# Nanobody mutations against a YlxR domain-containing protein

The target is a YlxR domain-containing protein from Bacillota.

Target sequence: MKNFPKETRTCIACKSKKDKNDCIRIAKLNNGEIYVDEESKLGGRGVYICQENTCIKKVISKNLLNKSFKINVKKDIYDHISERIQ

Starting nanobody, numbered sequentially along the chain: QVQLQESGGGLVQAGGSLRLSCAASGRTDGIYIMGWYRQAPGKERELVATITRDGYPNYADSVRGRFTIARDNAKNTVYLQMNSLNPEDTAVYYCNALVLLAGGRGYEHYWGQGTQVTVSS

This is the structural model for those sequences.
Amino acid sequence: MKNFPKETRTCIACKSKKDKNDCIRIAKLNNGEIYVDEESKLGGRGVYICQENTCIKKVISKNLLNKSFKINVKKDIYDHISERIQ
Amino acid sequence: QVQLQESGGGLVQAGGSLRLSCAASGRTDGIYIMGWYRQAPGKERELVATITRDGYPNYADSVRGRFTIARDNAKNTVYLQMNSLNPEDTAVYYCNALVLLAGGRGYEHYWGQGTQVTVSS
Repeated sequence: MKNFPKETRTCIACKSKKDKNDCIRIAKLNNGEIYVDEESKLGGRGVYICQENTCIKKVISKNLLNKSFKINVKKDIYDHISERIQ
Repeated sequence: QVQLQESGGGLVQAGGSLRLSCAASGRTDGIYIMGWYRQAPGKERELVATITRDGYPNYADSVRGRFTIARDNAKNTVYLQMNSLNPEDTAVYYCNALVLLAGGRGYEHYWGQGTQVTVSS
């Protein structure tokens, strides 16, 4: 059995490469709306956050999604992400 | 392939409440996000509230705290409870469903016919 390379993504908080499946994906839709893409099916532009509490808290406290998408991201998205804190 | 049937619009005095409903039929198993948008005369259509299949809402700042969106996945129905209405809420309200395409190829939007909400002073 041969292992294929895992797909990795860079976390916007810690800048480390993580397994894509261990990350939270946030997608920006064509109409500019932003959602947590829990099924990884929305396509479009996405950013990734590893599921470490410190990374999630940093994204929330420093509004890192606003910087990444260059818009004011709704509080509802940050509230949604905060529910991933273990 | 998805049909949306809206109800609950009408005329109400400022400070009043209305509840909108929207039932989806047809190919409903791909519906991921449902919600409400509105359009006042001479303005662009704007998001009011959306809710994901897992129950996570999103609100426009102008309605947060006054409007509540809820979803019944078993009935494929979304509700918008609108409290503390003011004349600036007057608009045609459109139901929307975001449907995931097969094979992870993104999504499509389906729209209702719209229902008029008029808030008198």

All structures and effects described here are computed by a prediction model, not measured.

## Trial 1: Y32V and Y56Q

With Y32V in CDR1 and Y56Q in CDR2, the nanobody is far less likely to bind, by the model. Originally Y32 rests against target L42, while Y56 lies on target helix residues H80 and E83 and hydrogen-bonds to the latter. The variant has no reliable pose, and losing either ring could be responsible. The starting sequence remains the working design.

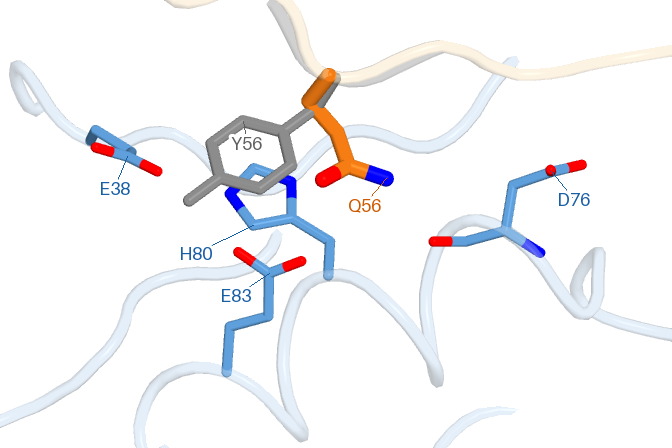
Y56Q overlaid on the earlier pose near target H80 and E83, with the old side chain gray, the new one orange and target residues blue. Throughout, dashed lines are the polar contacts of just the one model drawn; the discussion ignores those that don't recur across predictions.

## Trial 2: T52L, Y56F and L98Y

T52L and Y56F in CDR2, with L98Y in CDR3, leave the predicted chance of binding about the same. L52 packs against target Y35, which threonine only grazed. F56 gives up the hydrogen bond to target E83 but touches D76, D79, H80 and E83. Y98 firms up faint contacts with target L29 and L42 and bonds to the L42 backbone, while binder Y107 loses its bond to the target N30 backbone. Gains and losses may cancel, and nothing is kept.

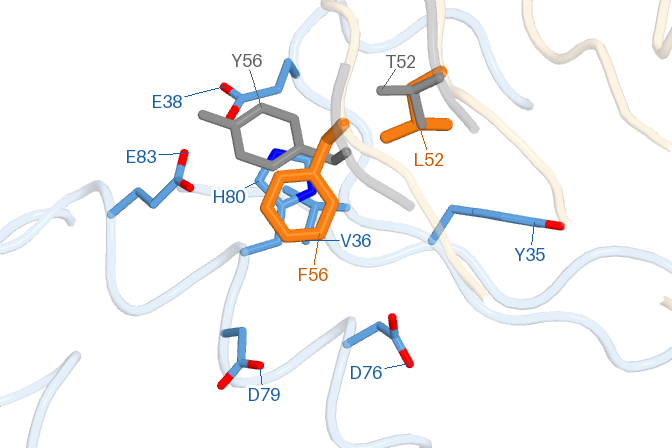
Y56F and T52L with target Y35, D76, D79, H80 and E83.

## Trial 3: Y59P and L98T

The model rates binding far less likely with Y59P in CDR2 and L98T in CDR3. The backbone of Y59 normally hydrogen-bonds to target D76, and L98 sits just within reach of target L29 and L42. Proline could distort that backbone, and threonine offers less hydrophobic surface, but no dependable pose emerges to tell the two effects apart.

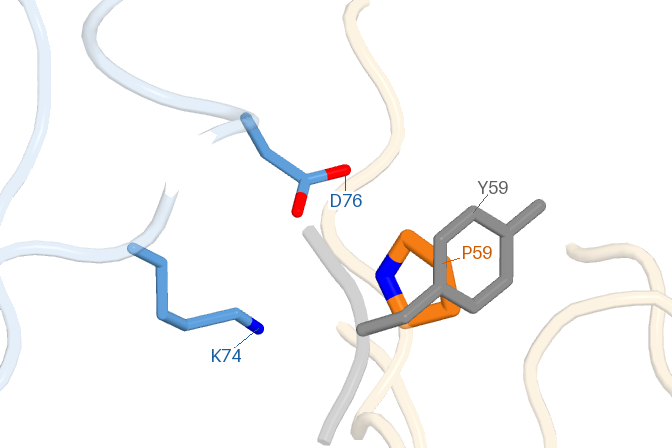
Y59P near target K74 and D76.

## Trial 4: L98Y

On its own, L98Y makes the nanobody far less likely to bind, by the model. Leucine only brushes target L29 and L42, yet with tyrosine the complex cannot be placed with confidence. The same tyrosine fits in trial 2, so size alone is no explanation, and its effect appears to depend on the accompanying CDR2 mutations.

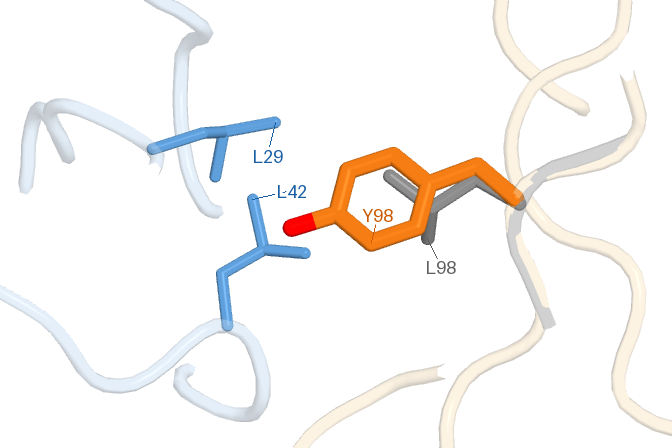
L98Y overlaid on the earlier pose beside target L29 and L42.

## Trial 5: R53Q, G104M and G106Y

Predicted binding becomes far less likely when R53Q in CDR2 joins G104M and G106Y in CDR3. Glutamine cannot make the salt bridge between R53 and target E39. The glycines lie at the edge of contact, both near target K41 and G106 also near L42, where bulky replacements might crowd the loop. The pose is uncertain, so either cause is possible.

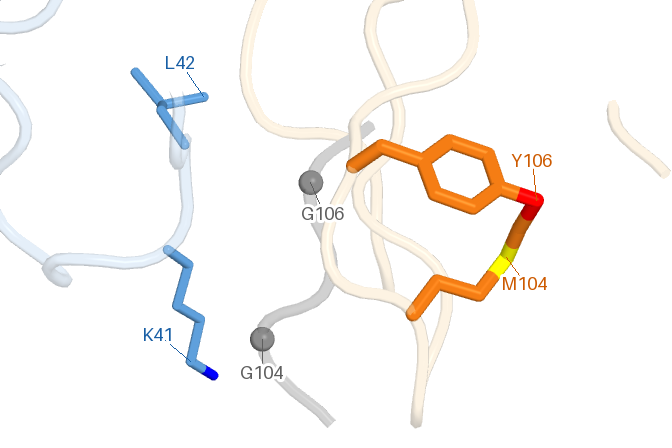
G106Y and G104M overlaid on the earlier pose near target K41 and L42.

## Trial 6: T52H, L98Y and Y107F

Combining T52H, L98Y and Y107F leaves the design far less likely to bind in the model. No trustworthy pose results. Histidine replaces a threonine at the fringe of target Y35, and phenylalanine removes the hydroxyl from CDR3's Y107, which touches target L29 and bonds to the N30 backbone. L98Y alone already causes such a drop, so little is learned about the other two.

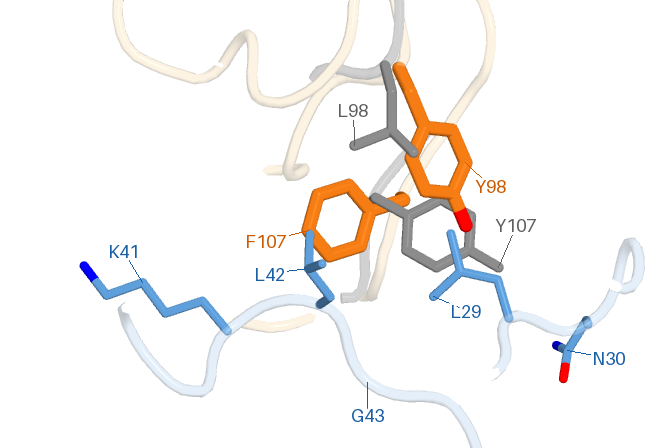
Y107F and L98Y with target L29, N30 and L42.

## Trial 7: L98T

The single mutation L98T sharply lowers the modelled likelihood of binding. A small polar residue replaces the leucine facing target L29 and L42, and the model finds no convincing pose. This mutation could by itself account for trial 3. Leucine may help shape CDR3 more than its light contacts suggest.

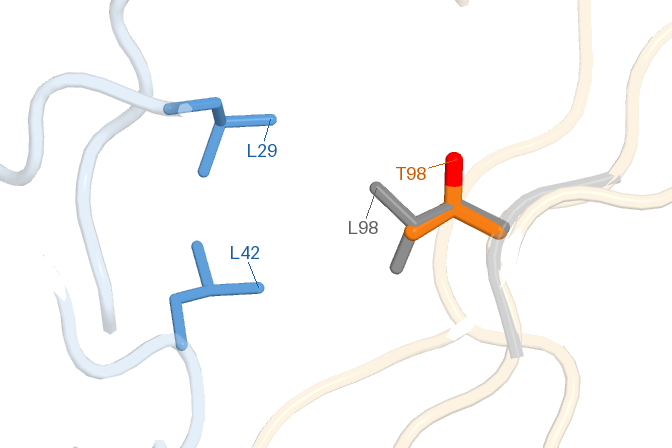
L98T overlaid on the earlier pose beside target L29 and L42.

## Trial 8: Y32A, Y56W and P57D

A nanobody carrying Y32A, Y56W and P57D is far less likely to bind, by the model. Alanine removes the ring that meets target L42, and tryptophan enlarges the one on target H80 and E83. Aspartate puts a negative charge where proline skims target D76, itself negative. Any of these could explain the lack of a settled pose.

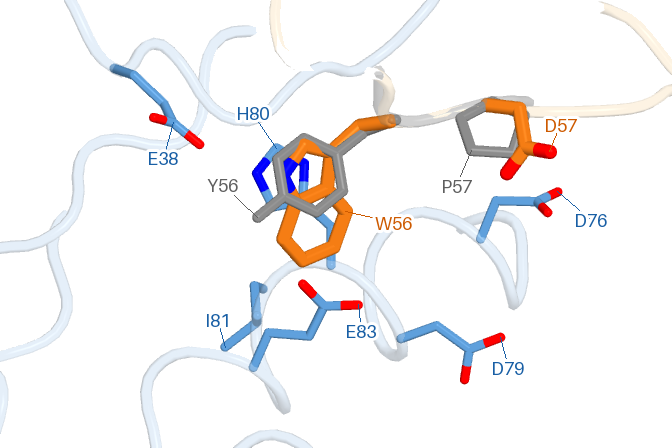
Y56W and P57D overlaid on the earlier pose near target D76, H80 and E83.

## Trial 9: D54T and Y59I

D54T and Y59I, both in CDR2, make no real difference to how likely the model finds binding. D54 sits near the like charge of target E38, whereas neutral T54 touches and hydrogen-bonds to it. I59 preserves the backbone bond to target D76, so that bond does not need tyrosine. Lost packing of binder T50 on target Y35 and binder N58 on target D76 may offset the gains. The working design is unchanged.

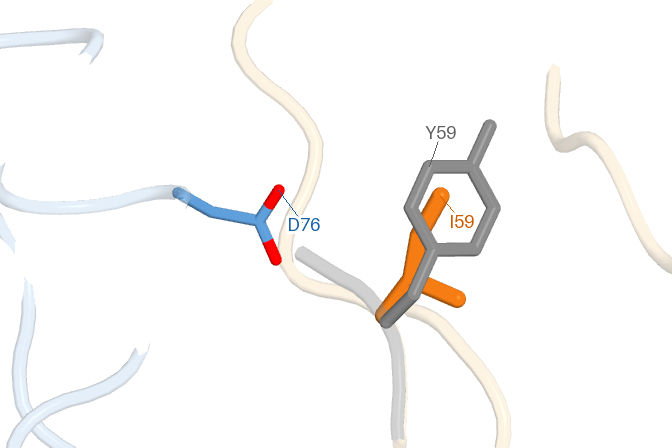
Y59I beside target D76.

## Trial 10: Y59H, L100W and Y107F

By the model, Y59H, L100W and Y107F together make binding far less likely. In CDR3, a bulky tryptophan replaces the leucine against target K41, and phenylalanine drops the hydroxyl of the tyrosine that bonds to target N30. Histidine could in principle retain position 59's backbone bond to target D76. With no credible pose, the cause stays open.

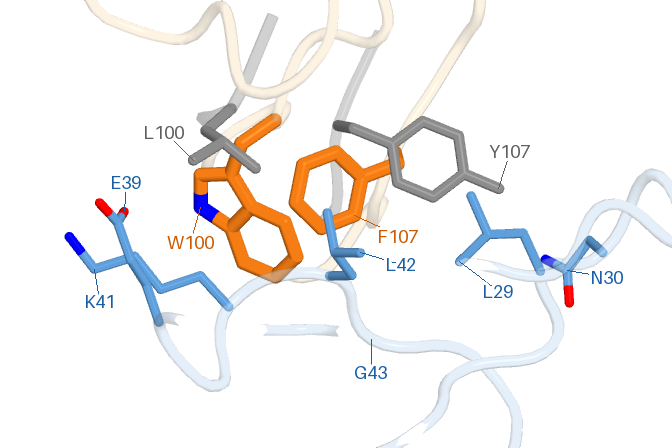
Y107F and L100W with target L29, N30 and K41.

## Trial 11: Y56V and G106L

The pair Y56V and G106L gives a design that the model considers far less likely to bind. Valine is probably too short to cover target H80 and E83 as tyrosine does, and leucine may restrict CDR3 beside target K41 and L42. Neither idea can be checked, because the predicted placement is unreliable.

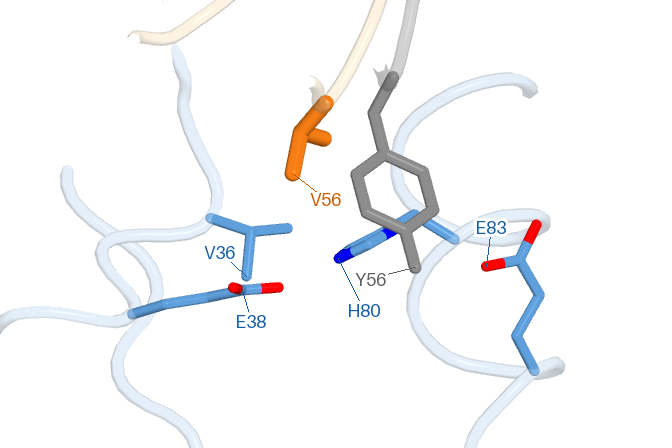
Y56V near target E38, H80 and E83.

## Trial 12: G55E and N58L

With G55E and N58L in CDR2, the nanobody is more likely to bind, by the model. N58 touches target Y35 and D76, and leucine extends this to K74 and I77. A hydrophobic side chain plausibly suits the space between the target's tyrosine ring and the start of its helix. Position 55 has no consistent target contact before or after, though an indirect effect is possible. Both mutations enter the working design.

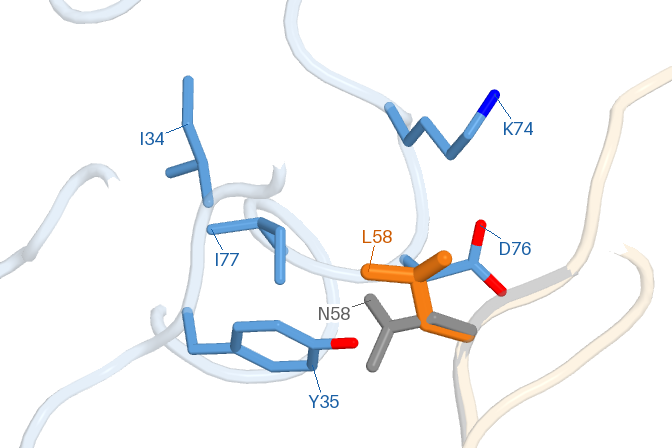
N58L among target Y35, K74, D76 and I77.

## Trial 13: Y56P and Y59S

Y56P and Y59S make the new working design far less likely to bind in the model. The nanobody adopts a different pose, in which neither position keeps a stable contact. Both the ring on target H80 and E83 and the backbone bond to target D76 are gone. Proline may also reshape CDR2, but the two mutations are not separated.

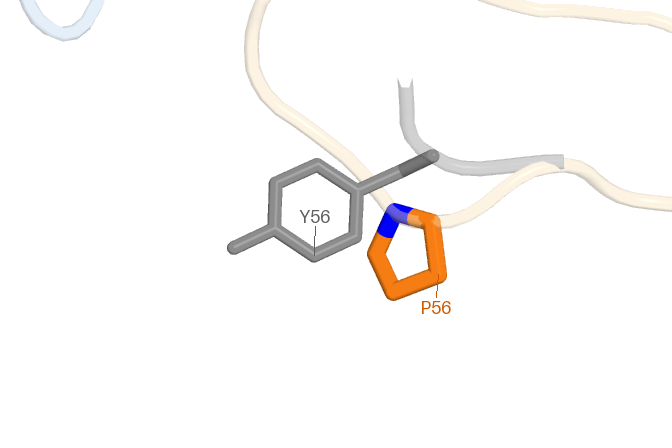
Y56P with the old binder overlaid on the new pose, and no target residue close enough to draw.

## Trial 14: Y56F

Y56F alone leaves the design about as likely to bind as before, by the model. Phenylalanine still lies against target H80 and E83, without the hydrogen bond to E83. The ring therefore seems to matter more than its hydroxyl. The working design keeps tyrosine.

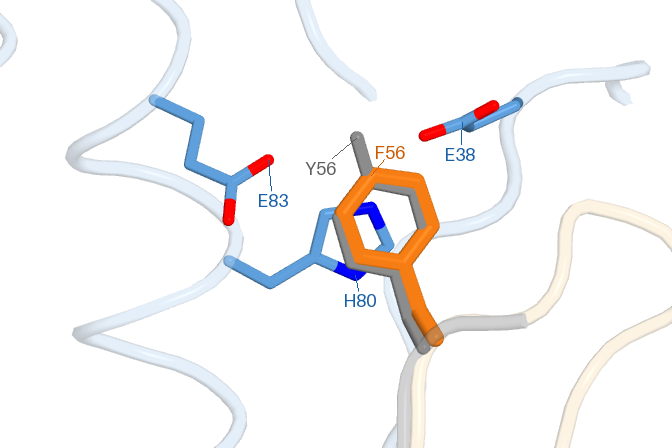
Y56F with target E38, H80 and E83.

## Trial 15: L58V

Predicted binding becomes more likely with L58V. Valine retains the contacts with target Y35, K74 and D76 and loses the one with I77, so the contacts alone do not explain the gain. A compact, β-branched side chain may suit the local backbone or the available space better. V58 is carried forward.

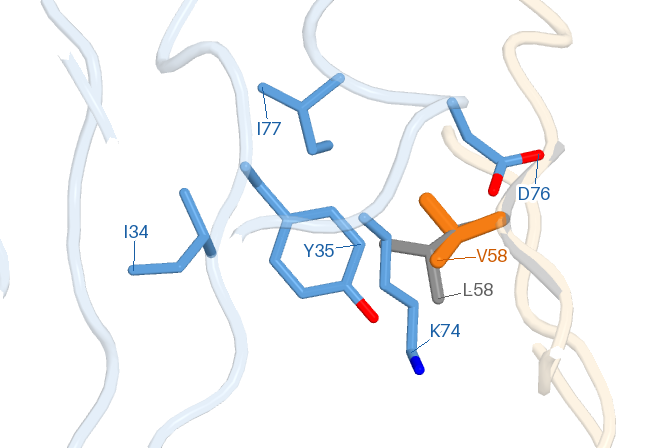
L58V among target Y35, K74, D76 and I77.

## Trial 16: T52L, D54S and Y56F

The CDR2 mutations T52L, D54S and Y56F together raise the modelled likelihood of binding. L52 packs against target Y35 and E38, where threonine only grazed Y35. S54 replaces a like-charge approach to target E38 with a hydrogen bond. F56 trades its bond to target E83 for contact with D79, and binder Y32 gains a bond to the target E38 backbone.

Since Y56F alone changes little, positions 52 and 54 are the likelier contributors, although neither is tested singly. All three mutations join the working design.

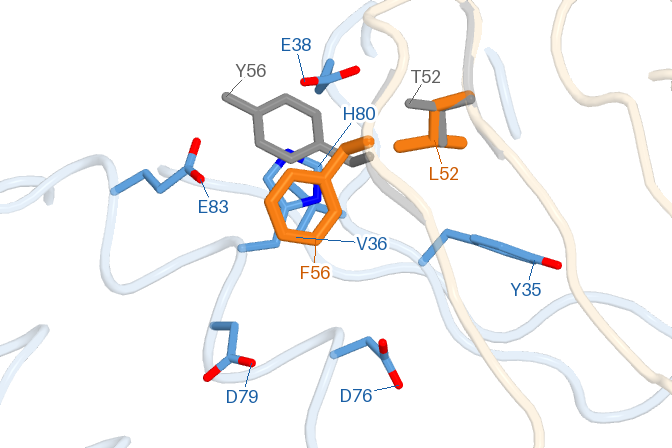
Y56F and T52L with target Y35, E38, D79, H80 and E83.

## Trial 17: L52Y

After L52Y, the design is far less likely to bind, by the model. Tyrosine leaves target Y35 and E38, reaches V36 and H80, and bonds to the V36 backbone. New contacts appear elsewhere, but framework residues Y37 and L47 both lose hold of target E33. The larger ring seems to shift the nanobody at the expense of its framework contacts.

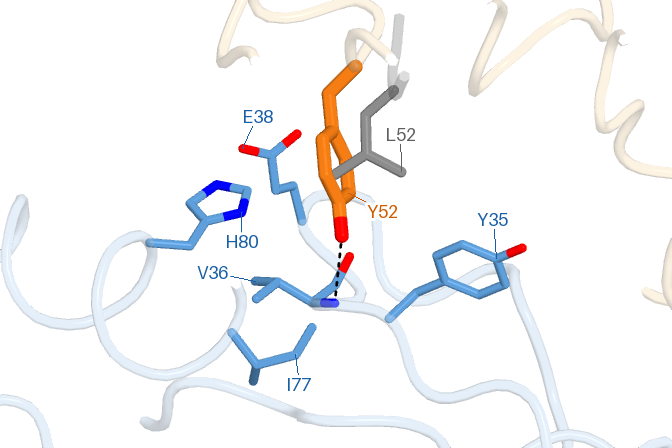
L52Y with target Y35, V36, E38 and H80.

## Trial 18: I33V, L52I and P57L

The model finds binding far less likely with I33V in CDR1 plus L52I and P57L in CDR2. V33 and I52 still touch target Y35, but I52 no longer reaches E38. L57, like proline, hardly meets target D76. Binder T50 loses its packing on target Y35, and binder Y59 its backbone bond to target D76, suggesting that these mutations collectively unseat CDR2.

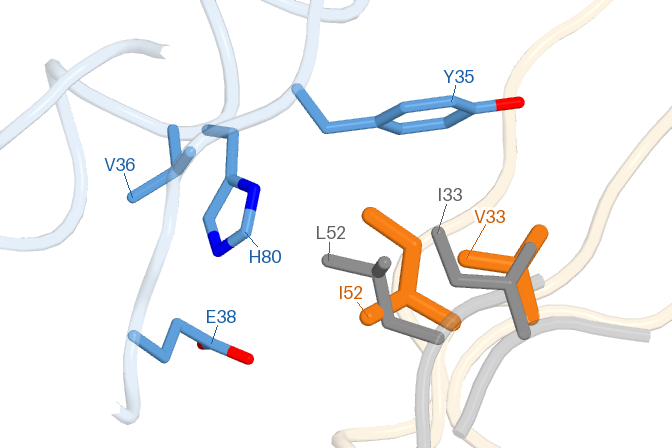
L52I and I33V with target Y35, V36 and E38.

## Trial 19: T50I, Y59N and Y107L

T50I, Y59N and Y107L yield a variant far less likely to bind, by the model. In CDR2, isoleucine lacks the hydroxyl that T50 offers target Y35, and asparagine alters the residue whose backbone meets target D76. Leucine removes the CDR3 tyrosine that spans target L29 and L42 and bonds to N30. There is no firm pose from which to apportion the loss.

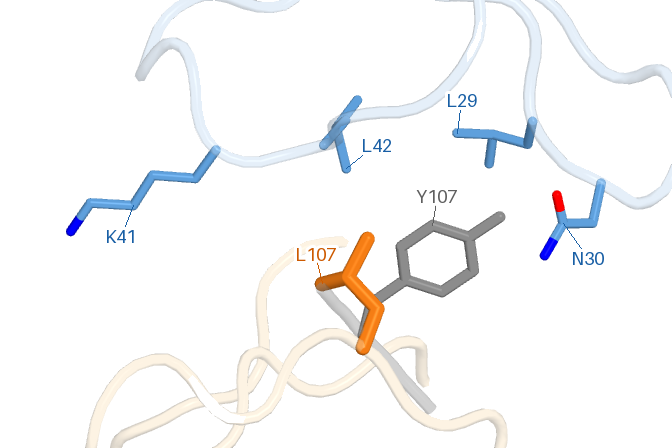
Y107L overlaid on the earlier pose near target L29, N30 and L42.

## What the target wants from a binder

The best design is that of trial 16, carrying T52L, D54S, G55E, Y56F and N58V. It has a confidently predicted interface and is far more likely to bind than the start, by the model.

Final sequence: QVQLQESGGGLVQAGGSLRLSCAASGRTDGIYIMGWYRQAPGKERELVATILRSEFPVYADSVRGRFTIARDNAKNTVYLQMNSLNPEDTAVYYCNALVLLAGGRGYEHYWGQGTQVTVSS

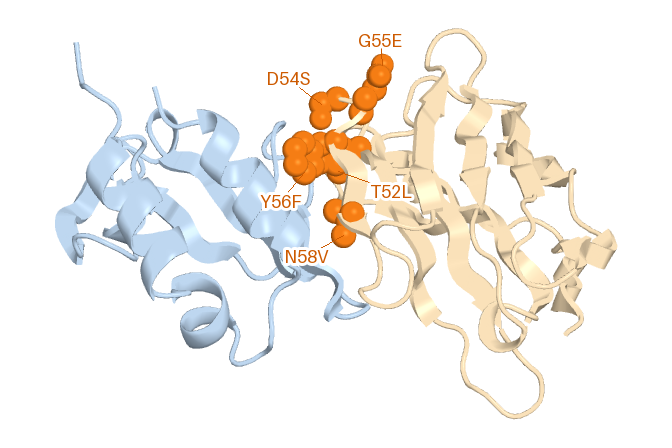
The final complex, with the target pale blue, the binder pale orange and side chains that differ from the start as orange spheres.

The predictions favor modest hydrophobic side chains around target Y35: binder I33, L52 and V58, alongside the hydrogen bond from T50. At 58, valine does better than leucine, and at 52, leucine does far better than tyrosine. The target helix at H80 and E83 appears to suit phenylalanine or tyrosine at binder position 56.

The target's acidic residues are met by polar or positive partners. Binder R53 pairs with target E39, binder R64 and the Y59 backbone with target D76, and binder Y37, flanked by L47, with target E33. A small neutral hydroxyl at binder position 54 bonds to target E38, although its separate benefit is unproven.

Around target L29, K41 and L42, the predictions favor keeping binder Y32, L98, L100 and Y107. Only L98 is tested alone, and both replacements fare far worse. Bulky residues at binder G104 and G106 and new prolines in CDR2 also seem best avoided, though that evidence comes only from combined mutations.